# A nanobody against the loops and cleft of dihydrofolate reductase

The nanobody in this series covers a patch of dihydrofolate reductase where several loops and the sides of helices surround a cleft floored by strands. Its CDR3 loop reaches into the cleft, while CDR1, CDR2 and part of the framework rest on the neighboring loops. All structures and binding effects described here are predicted by computer, and none has been measured.

Target sequence: MNLTIIAAISKNNVIGKYGEIPWYIPEDIKRFKDITFNHPVIMGRKTYESLSEKFKPLPGRKNIVLSNTLNEQSGIYLARNIEQAIGFTDNKDSFIIGGGEIYKKFLPFSNKLEITRVNQNVFGDILFPEINFSEWDLINREDRGFYSFLTYLRKNQQF

Starting nanobody: QVQLQESGGGLVQPGGSLRLSCAASGFTFSDYAMSWVRQAPGEGREWVSTIYGGGGGTYYADSVEGRFTIARDNVKNTLYLLMDSLKSDDTAVYYCARINRLVPDPPGGYWGQGTQVTVSS

Predicted starting complex, target first:
Amino acid sequence: MNLTIIAAISKNNVIGKYGEIPWYIPEDIKRFKDITFNHPVIMGRKTYESLSEKFKPLPGRKNIVLSNTLNEQSGIYLARNIEQAIGFTDNKDSFIIGGGEIYKKFLPFSNKLEITRVNQNVFGDILFPEINFSEWDLINREDRGFYSFLTYLRKNQQF
Amino acid sequence: QVQLQESGGGLVQPGGSLRLSCAASGFTFSDYAMSWVRQAPGEGREWVSTIYGGGGGTYYADSVEGRFTIARDNVKNTLYLLMDSLKSDDTAVYYCARINRLVPDPPGGYWGQGTQVTVSS
């Protein structure tokens, strides 16, 4: 089972607030959908609440929301801890879609990163967790000028 | 209900200036980054500029940096775009947006109806 973090991050490691980003990249929006469709997605409460009503829950994906404060509701799998969230994946390839605390919590369990790197420094208070890149292999890079798509695999993936 | 409504577009000569406004309602405006995105005839949508809420930074596409200034008034819940040194390539419908990369339709968040800017001699 691959547990993949998918994120858009600025040159200075800033991610969006509440799922919102300071840039508009139509290719990235399409890529996010194409990569995650038909897979479980794990997110925090604020990210789930940021979705517009038409897309709450995200269609075609098993929506797993990690929260200690959210009440049970239809359309989602509500997890109270990391083990429960991973259990809801049923060993299927799954994606961590944010926000910042969720990325931090799931980074140790993730073996793949799908990063949209935006070549712009931005001000923001929500940062992507620090990555020890000596533990990761860059296996694909697609440059688009002011942004790039980067795929990393964790080195020496232990079972 | 989130509503965004642009105004201030019009016809202007090359080298001219124009100020766009966007009235926002239905959400806590100061909590969100706000963006301008434009669409020229027959083309896809192109990001122009973004300003963070709460006095955060401002960001511009290379094509407009140095010519356009984004600003916001969190008391009046209004987003602005001051456009200077306008070129024919700036002709487009300009949209005020609150962008969310997680949703595809249409196009990635909440958008206004747009305001037309036409730069011609």
């Amino acid at each position: 089972m691959n547990l993949t973090i998918i994120a858009a991050i600025s040159k200075n490691n800033v991610i969006g607030k509440y799922g919102e980003i300071p840039w508009y990249i139509p290719e990235d929006i399409k890529r996010f959908k194409d990569i995650t469709f038909n897979h479980p997605v794990i997110m925090g409460r604020k990210t789930y609440e940021s979705l517009s009503e038409k897309f709450k829950p995200l269609p075609g994906r098993k929506n797993i929301v990690l929260s200690n404060t959210l009440n049970e509701q239809s359309g989602i799998y509500l997890a109270r801890n990391i083990e429960q969230a991973i259990g809801f994946t049923d060993n299927k390839d799954s994606f961590i879609i944010g926000g910042g605390e969720i990325y931090k919590k799931f980074l140790p369990f993730s073996n793949k990163l799908e990063i949209t790197r935006v070549n712009q420094n931005v001000f923001g208070d929500i940062l992507f967790p620090e990555i020890n890149f000596s533990e990761w292999d860059l296996i694909n890079r697609e440059d688009r000028g002011f942004y790039s798509f980067l795929t990393y695999l964790r080195k020496n993936q232990q079972f | 209900q989130v509503q965004l409504q642009e105004s201030g577009g019009g016809l202007v000569q090359p080298g001219g200036s124009l100020r766009l406004s966007c009235a926002a309602s239905g959400f806590t405006f100061s909590d969100y980054a706000m963006s301008w995105v434009r669409q020229a005839p027959g083309e896809g949508r192109e990001w122009v500029s973004t300003i963070y809420g709460g006095g955060g930074g401002t960001y511009y596409a290379d094509s407009v940096e140095g010519r356009f200034t984004i600003a916001r008034d969190n008391v009046k819940n209004t987003l602005y775009l001051l456009m200077d040194s306008l070129k024919s390539d700036d002709t487009a419908v300009y949209y005020c947006a609150r962008i969310n990369r997680l949703v595809p339709d249409p196009p990635g968040g909440y958008w206004g109806q747009g305001t037309q800017v036409t730069v011609s001699s």

Each trial applies one or two swaps to the parent sequence, meaning the best design up to that point. Residues are numbered sequentially along each chain, with no antibody numbering scheme.

## CDR3 in the cleft

The first trial swaps arginine 101 to lysine and leucine 102 to glycine. Arg101 lies against target Ala8 and Ile21 and forms a salt bridge with target Asp28, close to the like charge of target Arg31. Leu102 touches target Phe32 and Leu51.

The pair is predicted to diminish binding greatly. The variant cannot be placed reliably on the target, so no contacts tell us whether the shorter cation or the missing leucine matters more.

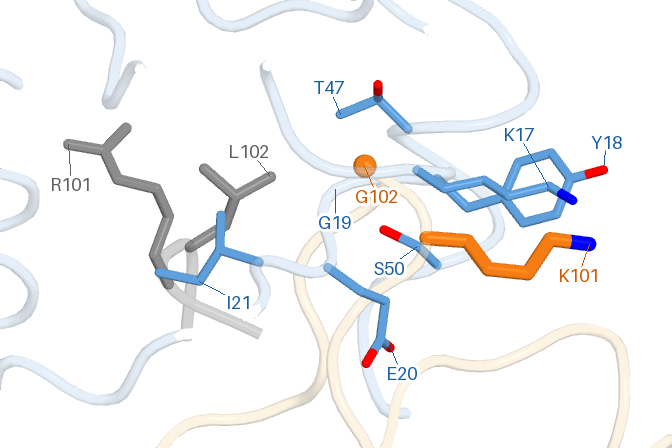
Arginine 101 to lysine and leucine 102 to glycine, overlaid on the parent's pose, with old side chains in gray, new ones in orange and target residues, including Glu20 and Ile21, in blue. Only one of the repeated predictions is pictured each time, with dashes for its possible hydrogen bonds; a bond that most other predictions lack is treated as absent in the text.

Next, arginine 101 to tryptophan alone replaces the partner of target Asp28. This ranks far worse, again without a dependable model of the complex. A rigid, neutral ring cannot make the salt bridge and may fit the cleft poorly.

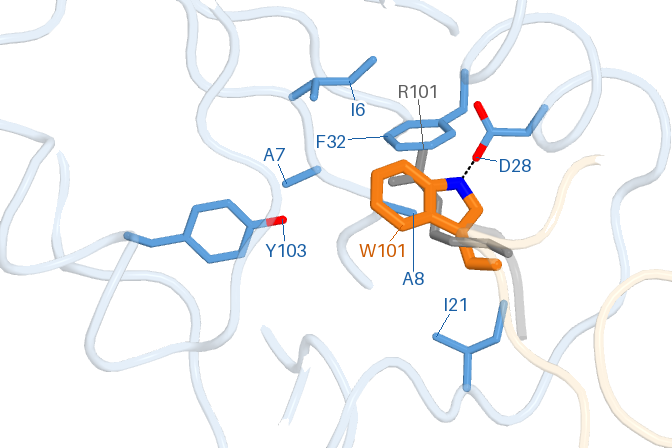
Arginine 101 to tryptophan, with target Ala8, Ile21, Asp28 and Phe32.

Another trial combines arginine 101 to tyrosine with valine 103 to tryptophan, where the valine rests on target Phe55. The result is a large predicted loss. The binding geometry is uncertain, and lost charge and added bulk are both plausible causes. The starting nanobody remains the parent sequence.

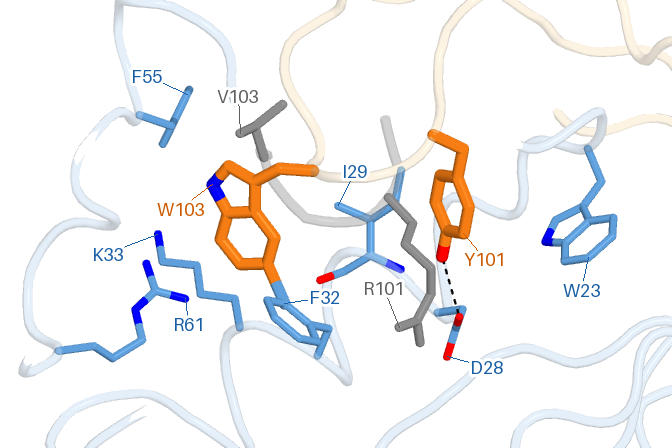
Arginine 101 to tyrosine and valine 103 to tryptophan, with target Asp28, Phe32 and Phe55.

## The target loop around Glu20

Alanine 33 to tryptophan, in CDR1, comes together with asparagine 100 to histidine, in CDR3. Ala33 has no lasting contact with the target, while Asn100 hydrogen-bonds to target Ser50. These swaps are predicted to boost binding greatly, and both enter the parent sequence.

Trp33 spreads across target Gly16, Lys17, Glu20, Ile21 and Pro22 and hydrogen-bonds to the backbone of target Phe123. His100 keeps the bonds to Ser50 and reaches target Gly19 and Glu20, while the binder's Ile99 gains a backbone hydrogen bond with target Ile21. Fuller coverage of this loop probably explains the gain, though the trial does not separate the two swaps.

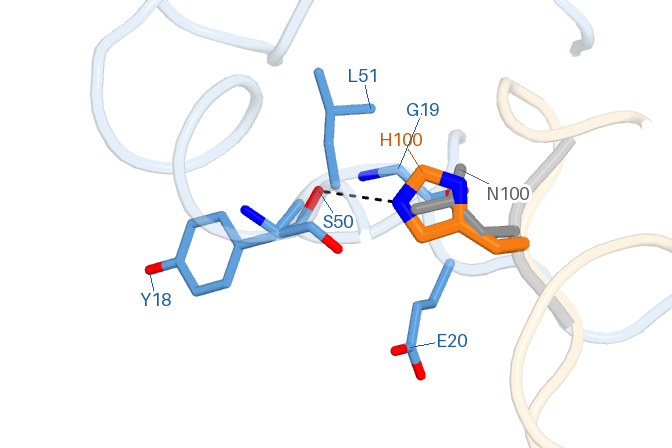
Asparagine 100 to histidine, with target Gly19, Glu20 and Ser50.

## CDR2 and target Phe123

Glycine 57 to tyrosine adds a side chain where the binder only grazes target Phe123. The variant is a better predicted binder and becomes the parent sequence. Tyr57 lies against Phe123, and covering that hydrophobic ring seems to outweigh the loss of hydrogen bonds elsewhere, to target Asp125 and Gly19.

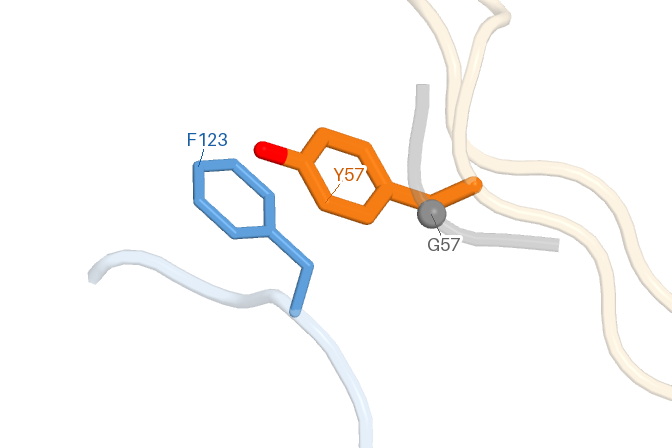
Glycine 57 to tyrosine, with target Phe123.

The next swaps are serine 35 to glycine and tyrosine 59 to proline. Ser35 brushes target Pro22, while Tyr59 touches target Val122 and hydrogen-bonds to the backbone of Phe123. Together they are computed to be strongly unfavorable.

Gly35 makes no stable contact, and Pro59 only skims target Gln120. Losing the tyrosine's interactions is a likely cause, although either new residue could also unsettle the nanobody's fold.

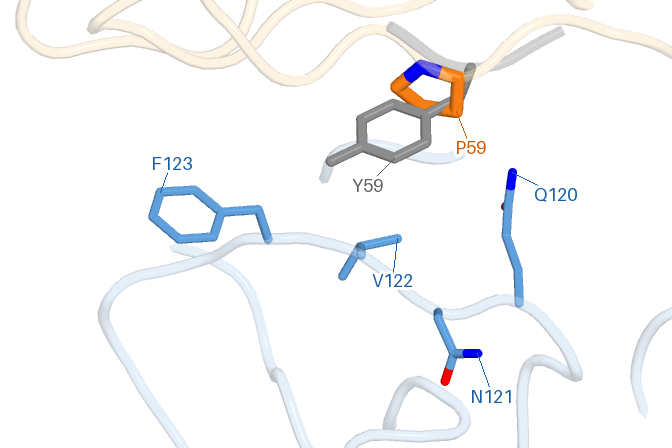
Tyrosine 59 to proline, with target Gln120, Val122 and Phe123.

## CDR3 along target Phe55

Serine 35 to glycine, beside target Pro22, is now paired with proline 104 to leucine. Pro104 sits on target Phe55. This variant ranks far worse than the parent sequence.

Leu104 contacts target Tyr24 and Ile29 instead, and the binder's Trp33 loses much of its hold on the Glu20 loop. The proline may help set the shape of CDR3, but Gly35 appears in both this variant and the previous one and could contribute to both losses.

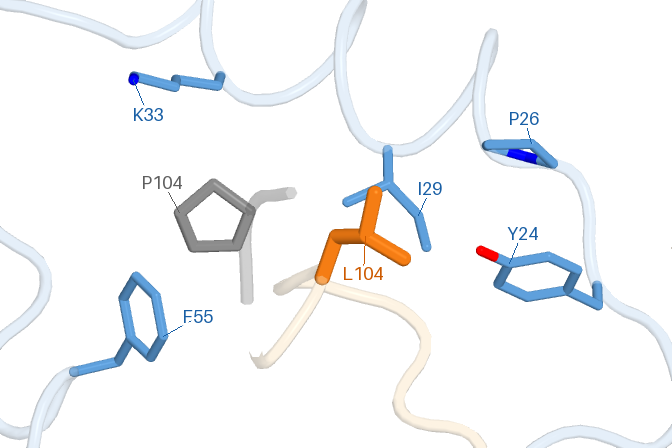
Proline 104 to leucine, with target Tyr24, Ile29 and Phe55.

Proline 107 to aspartate changes a CDR3 residue with no consistent target contact. It brings a predicted gain and is carried forward.

Asp107 leans on target Phe55, the backbone of binder Gly108 hydrogen-bonds to target Ser52, and binder Asp105 meets target Ile29. No new salt bridge appears, so the benefit may come from letting the loop settle against the target more than from the charge.

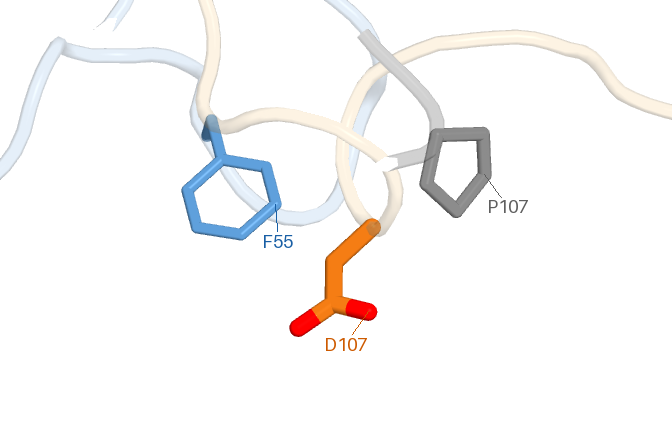
Proline 107 to aspartate beside target Phe55, with the earlier binder overlaid on the new pose.

## The cleft and its rims

One trial alters both rims, with tryptophan 33 to phenylalanine and valine 103 to tyrosine. Trp33 covers the target's Glu20 loop, and Val103 touches target Leu51 and Phe55. The predicted loss is large.

Phe33 touches the same residues as the tryptophan. Tyr103 adds hydrogen bonds to the backbone of target Ser50 and Ser52, while binder His100 loses its own to the Ser50 backbone. The contacts do not clearly explain the result, and they show that new hydrogen bonds alone are no sign of improvement.

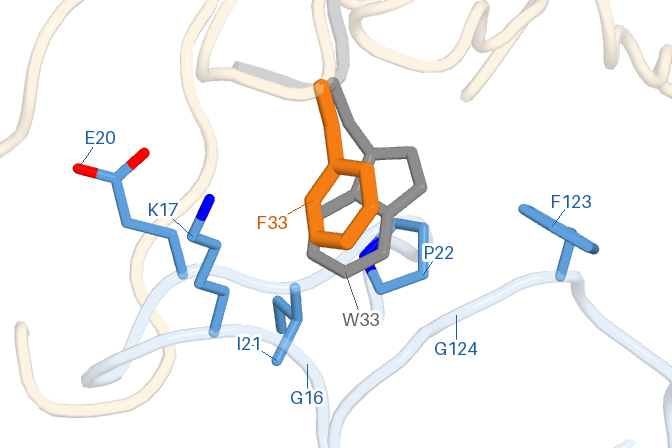
Tryptophan 33 to phenylalanine, with target Gly16, Lys17, Glu20, Ile21 and Pro22.

Arginine 101 to alanine trims a side chain that now touches target Ala7, Ala8 and Ile21 and pairs with Asp28. The variant is a poorer predicted binder. Ala101 retains the Ile21 contact and a backbone hydrogen bond with target Gly19, but the salt bridge and the reach to the cleft floor are gone, which probably accounts for the loss.

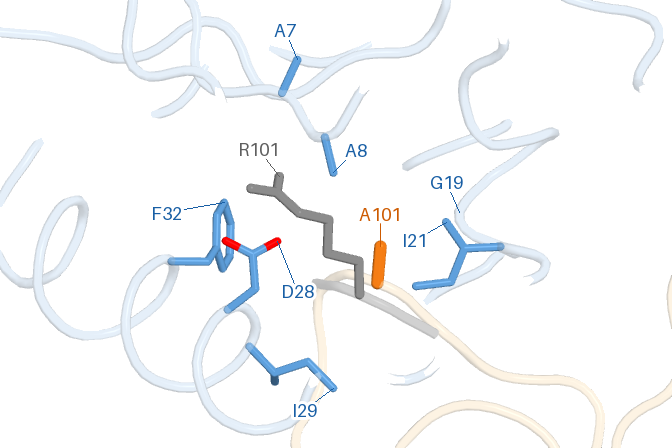
Arginine 101 to alanine, with target Ala7, Ala8, Ile21 and Asp28.

Glycine 108 to leucine puts a side chain on the residue whose backbone bonds to target Ser52. It is predicted to diminish binding sharply. Leu108 touches target Lys54 and Phe55, but the Ser52 bond disappears, as does the bond from binder His100 to the backbone of target Ser50. Glycine may allow a close approach or a backbone shape that leucine cannot match.

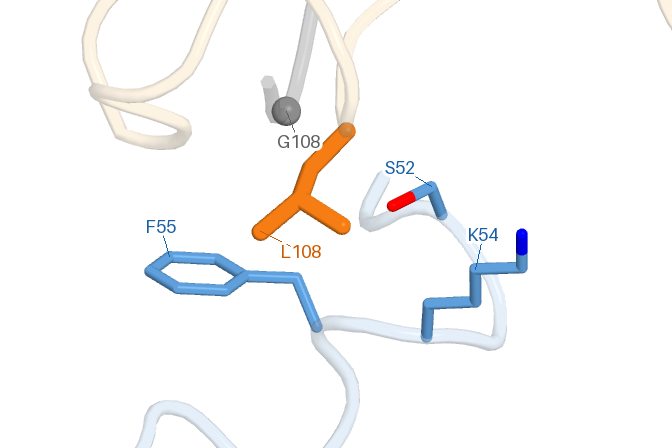
Glycine 108 to leucine, with target Ser52, Lys54 and Phe55.

## Around target Ile21, Pro22 and Phe123

In CDR2, threonine 50 to isoleucine replaces a residue that touches target Pro22 and hydrogen-bonds to its backbone. The swap is computed to be unfavorable. Ile50 still touches Pro22 but lacks the hydroxyl for the bond, and the salt bridge from binder Arg98 to target Glu20 is also lost. The threonine may help keep the binder aligned on this loop.

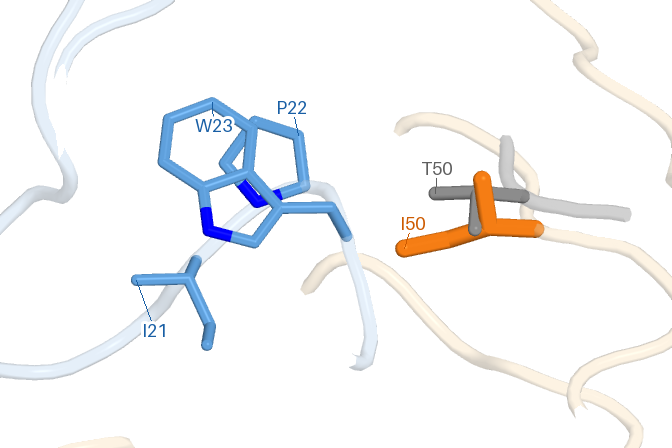
Threonine 50 to isoleucine, with target Ile21, Pro22 and Trp23.

Isoleucine 99 to valine is tried with arginine 101 to isoleucine. Ile99 lies against target Ile21 and Tyr24, and Arg101 pairs with target Asp28. The combination ranks worse.

Val99 preserves the old contacts, while Ile101 touches target Gly19, Ile21, Asp28, Ile29 and Phe32 without a salt bridge. Hydrophobic contact seems a poor substitute for the charge pair, though the smaller valine may share responsibility.

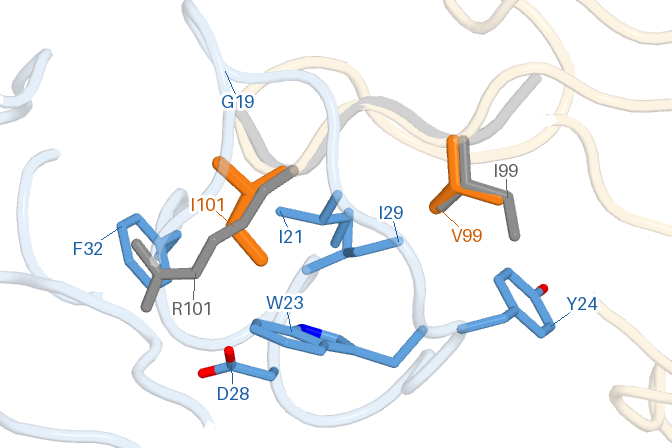
Arginine 101 to isoleucine and isoleucine 99 to valine, with target Ile21, Tyr24, Asp28 and Phe32.

Tryptophan 33 to methionine exchanges the broad ring on the target's Glu20 loop for a flexible chain. A predicted loss follows. Met33 keeps target Ile21 and Pro22 but gives up Gly16, Lys17 and Glu20, suggesting that this site rewards breadth as well as hydrophobicity.

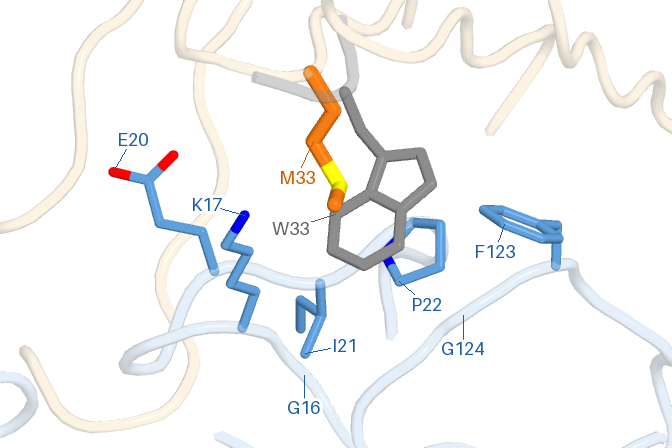
Tryptophan 33 to methionine, with target Gly16, Lys17, Glu20, Ile21 and Pro22.

Tryptophan 33 to arginine places a positive charge over the same loop. This makes a much poorer predicted binder. Arg33 touches only target Pro22 and forms no salt bridge with Glu20, so it probably sacrifices the ring's coverage while bringing an unpaired charge into the interface.

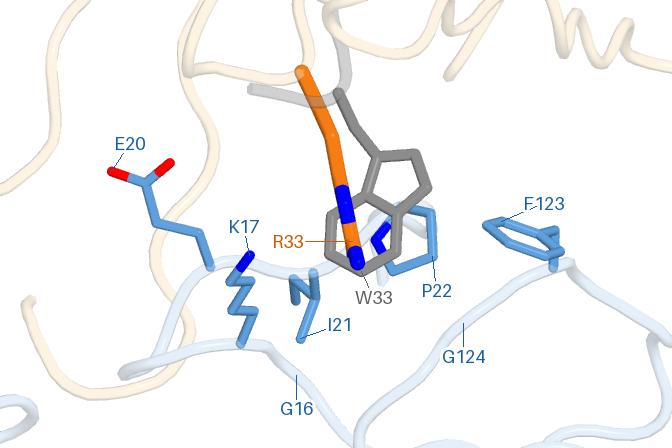
Tryptophan 33 to arginine, with target Lys17, Glu20, Pro22 and Phe123.

Tyrosine 57 to lysine changes a side chain resting on target Phe123. Predicted binding is essentially unchanged, and the parent sequence keeps its tyrosine. Lys57 also lies against Phe123, so its long hydrocarbon stem may serve about as well as a ring.

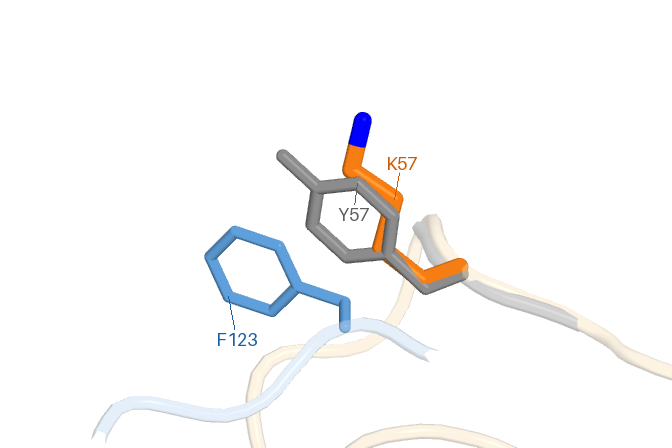
Tyrosine 57 to lysine, with target Phe123.

## The whole interface

The best design of the series carries alanine 33 to tryptophan, glycine 57 to tyrosine, asparagine 100 to histidine and proline 107 to aspartate. It is a far better predicted binder than the starting nanobody, and its interface is modelled with confidence.

Its sequence: QVQLQESGGGLVQPGGSLRLSCAASGFTFSDYWMSWVRQAPGEGREWVSTIYGGGGYTYYADSVEGRFTIARDNVKNTLYLLMDSLKSDDTAVYYCARIHRLVPDPDGGYWGQGTQVTVSS

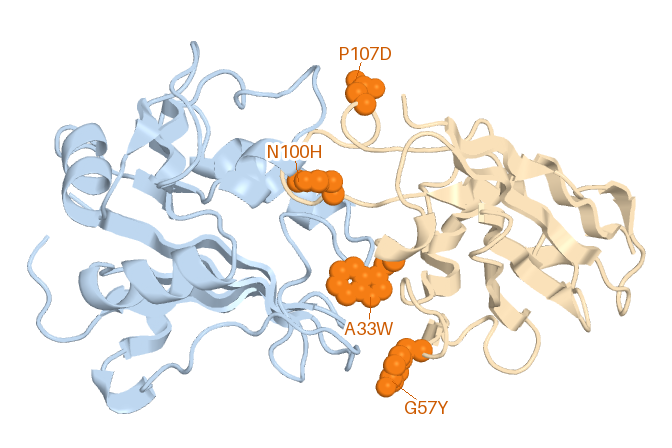
The whole final complex, with the target in pale blue, the binder in pale orange and side chains that differ from the start as orange spheres.

The predictions favor a binder that reaches into the cleft while covering the loops beside it. In the cleft, they prefer arginine at 101, long enough to touch the floor and charged to pair with target Asp28. Over the target's Glu20 loop, they prefer a broad tryptophan at 33, accompanied by histidine at 100 and a hydrogen-bonding threonine at 50. Position 57 benefits from a side chain that reaches target Phe123, whether tyrosine or lysine. Near target Ser52 and Phe55, aspartate at 107 and glycine at 108 are favored. The binder's framework residues Val37, Arg45, Trp47 and Trp111 surround target Tyr24, though no trial tests them.

The predictions argue against small or uncharged residues at 101, methionine or arginine at 33, loss of the hydroxyl at 50 and bulk at 108. They also favor keeping the binder's Ser35, Tyr59, Leu102, Val103 and Pro104, with less certainty because these change only in paired swaps.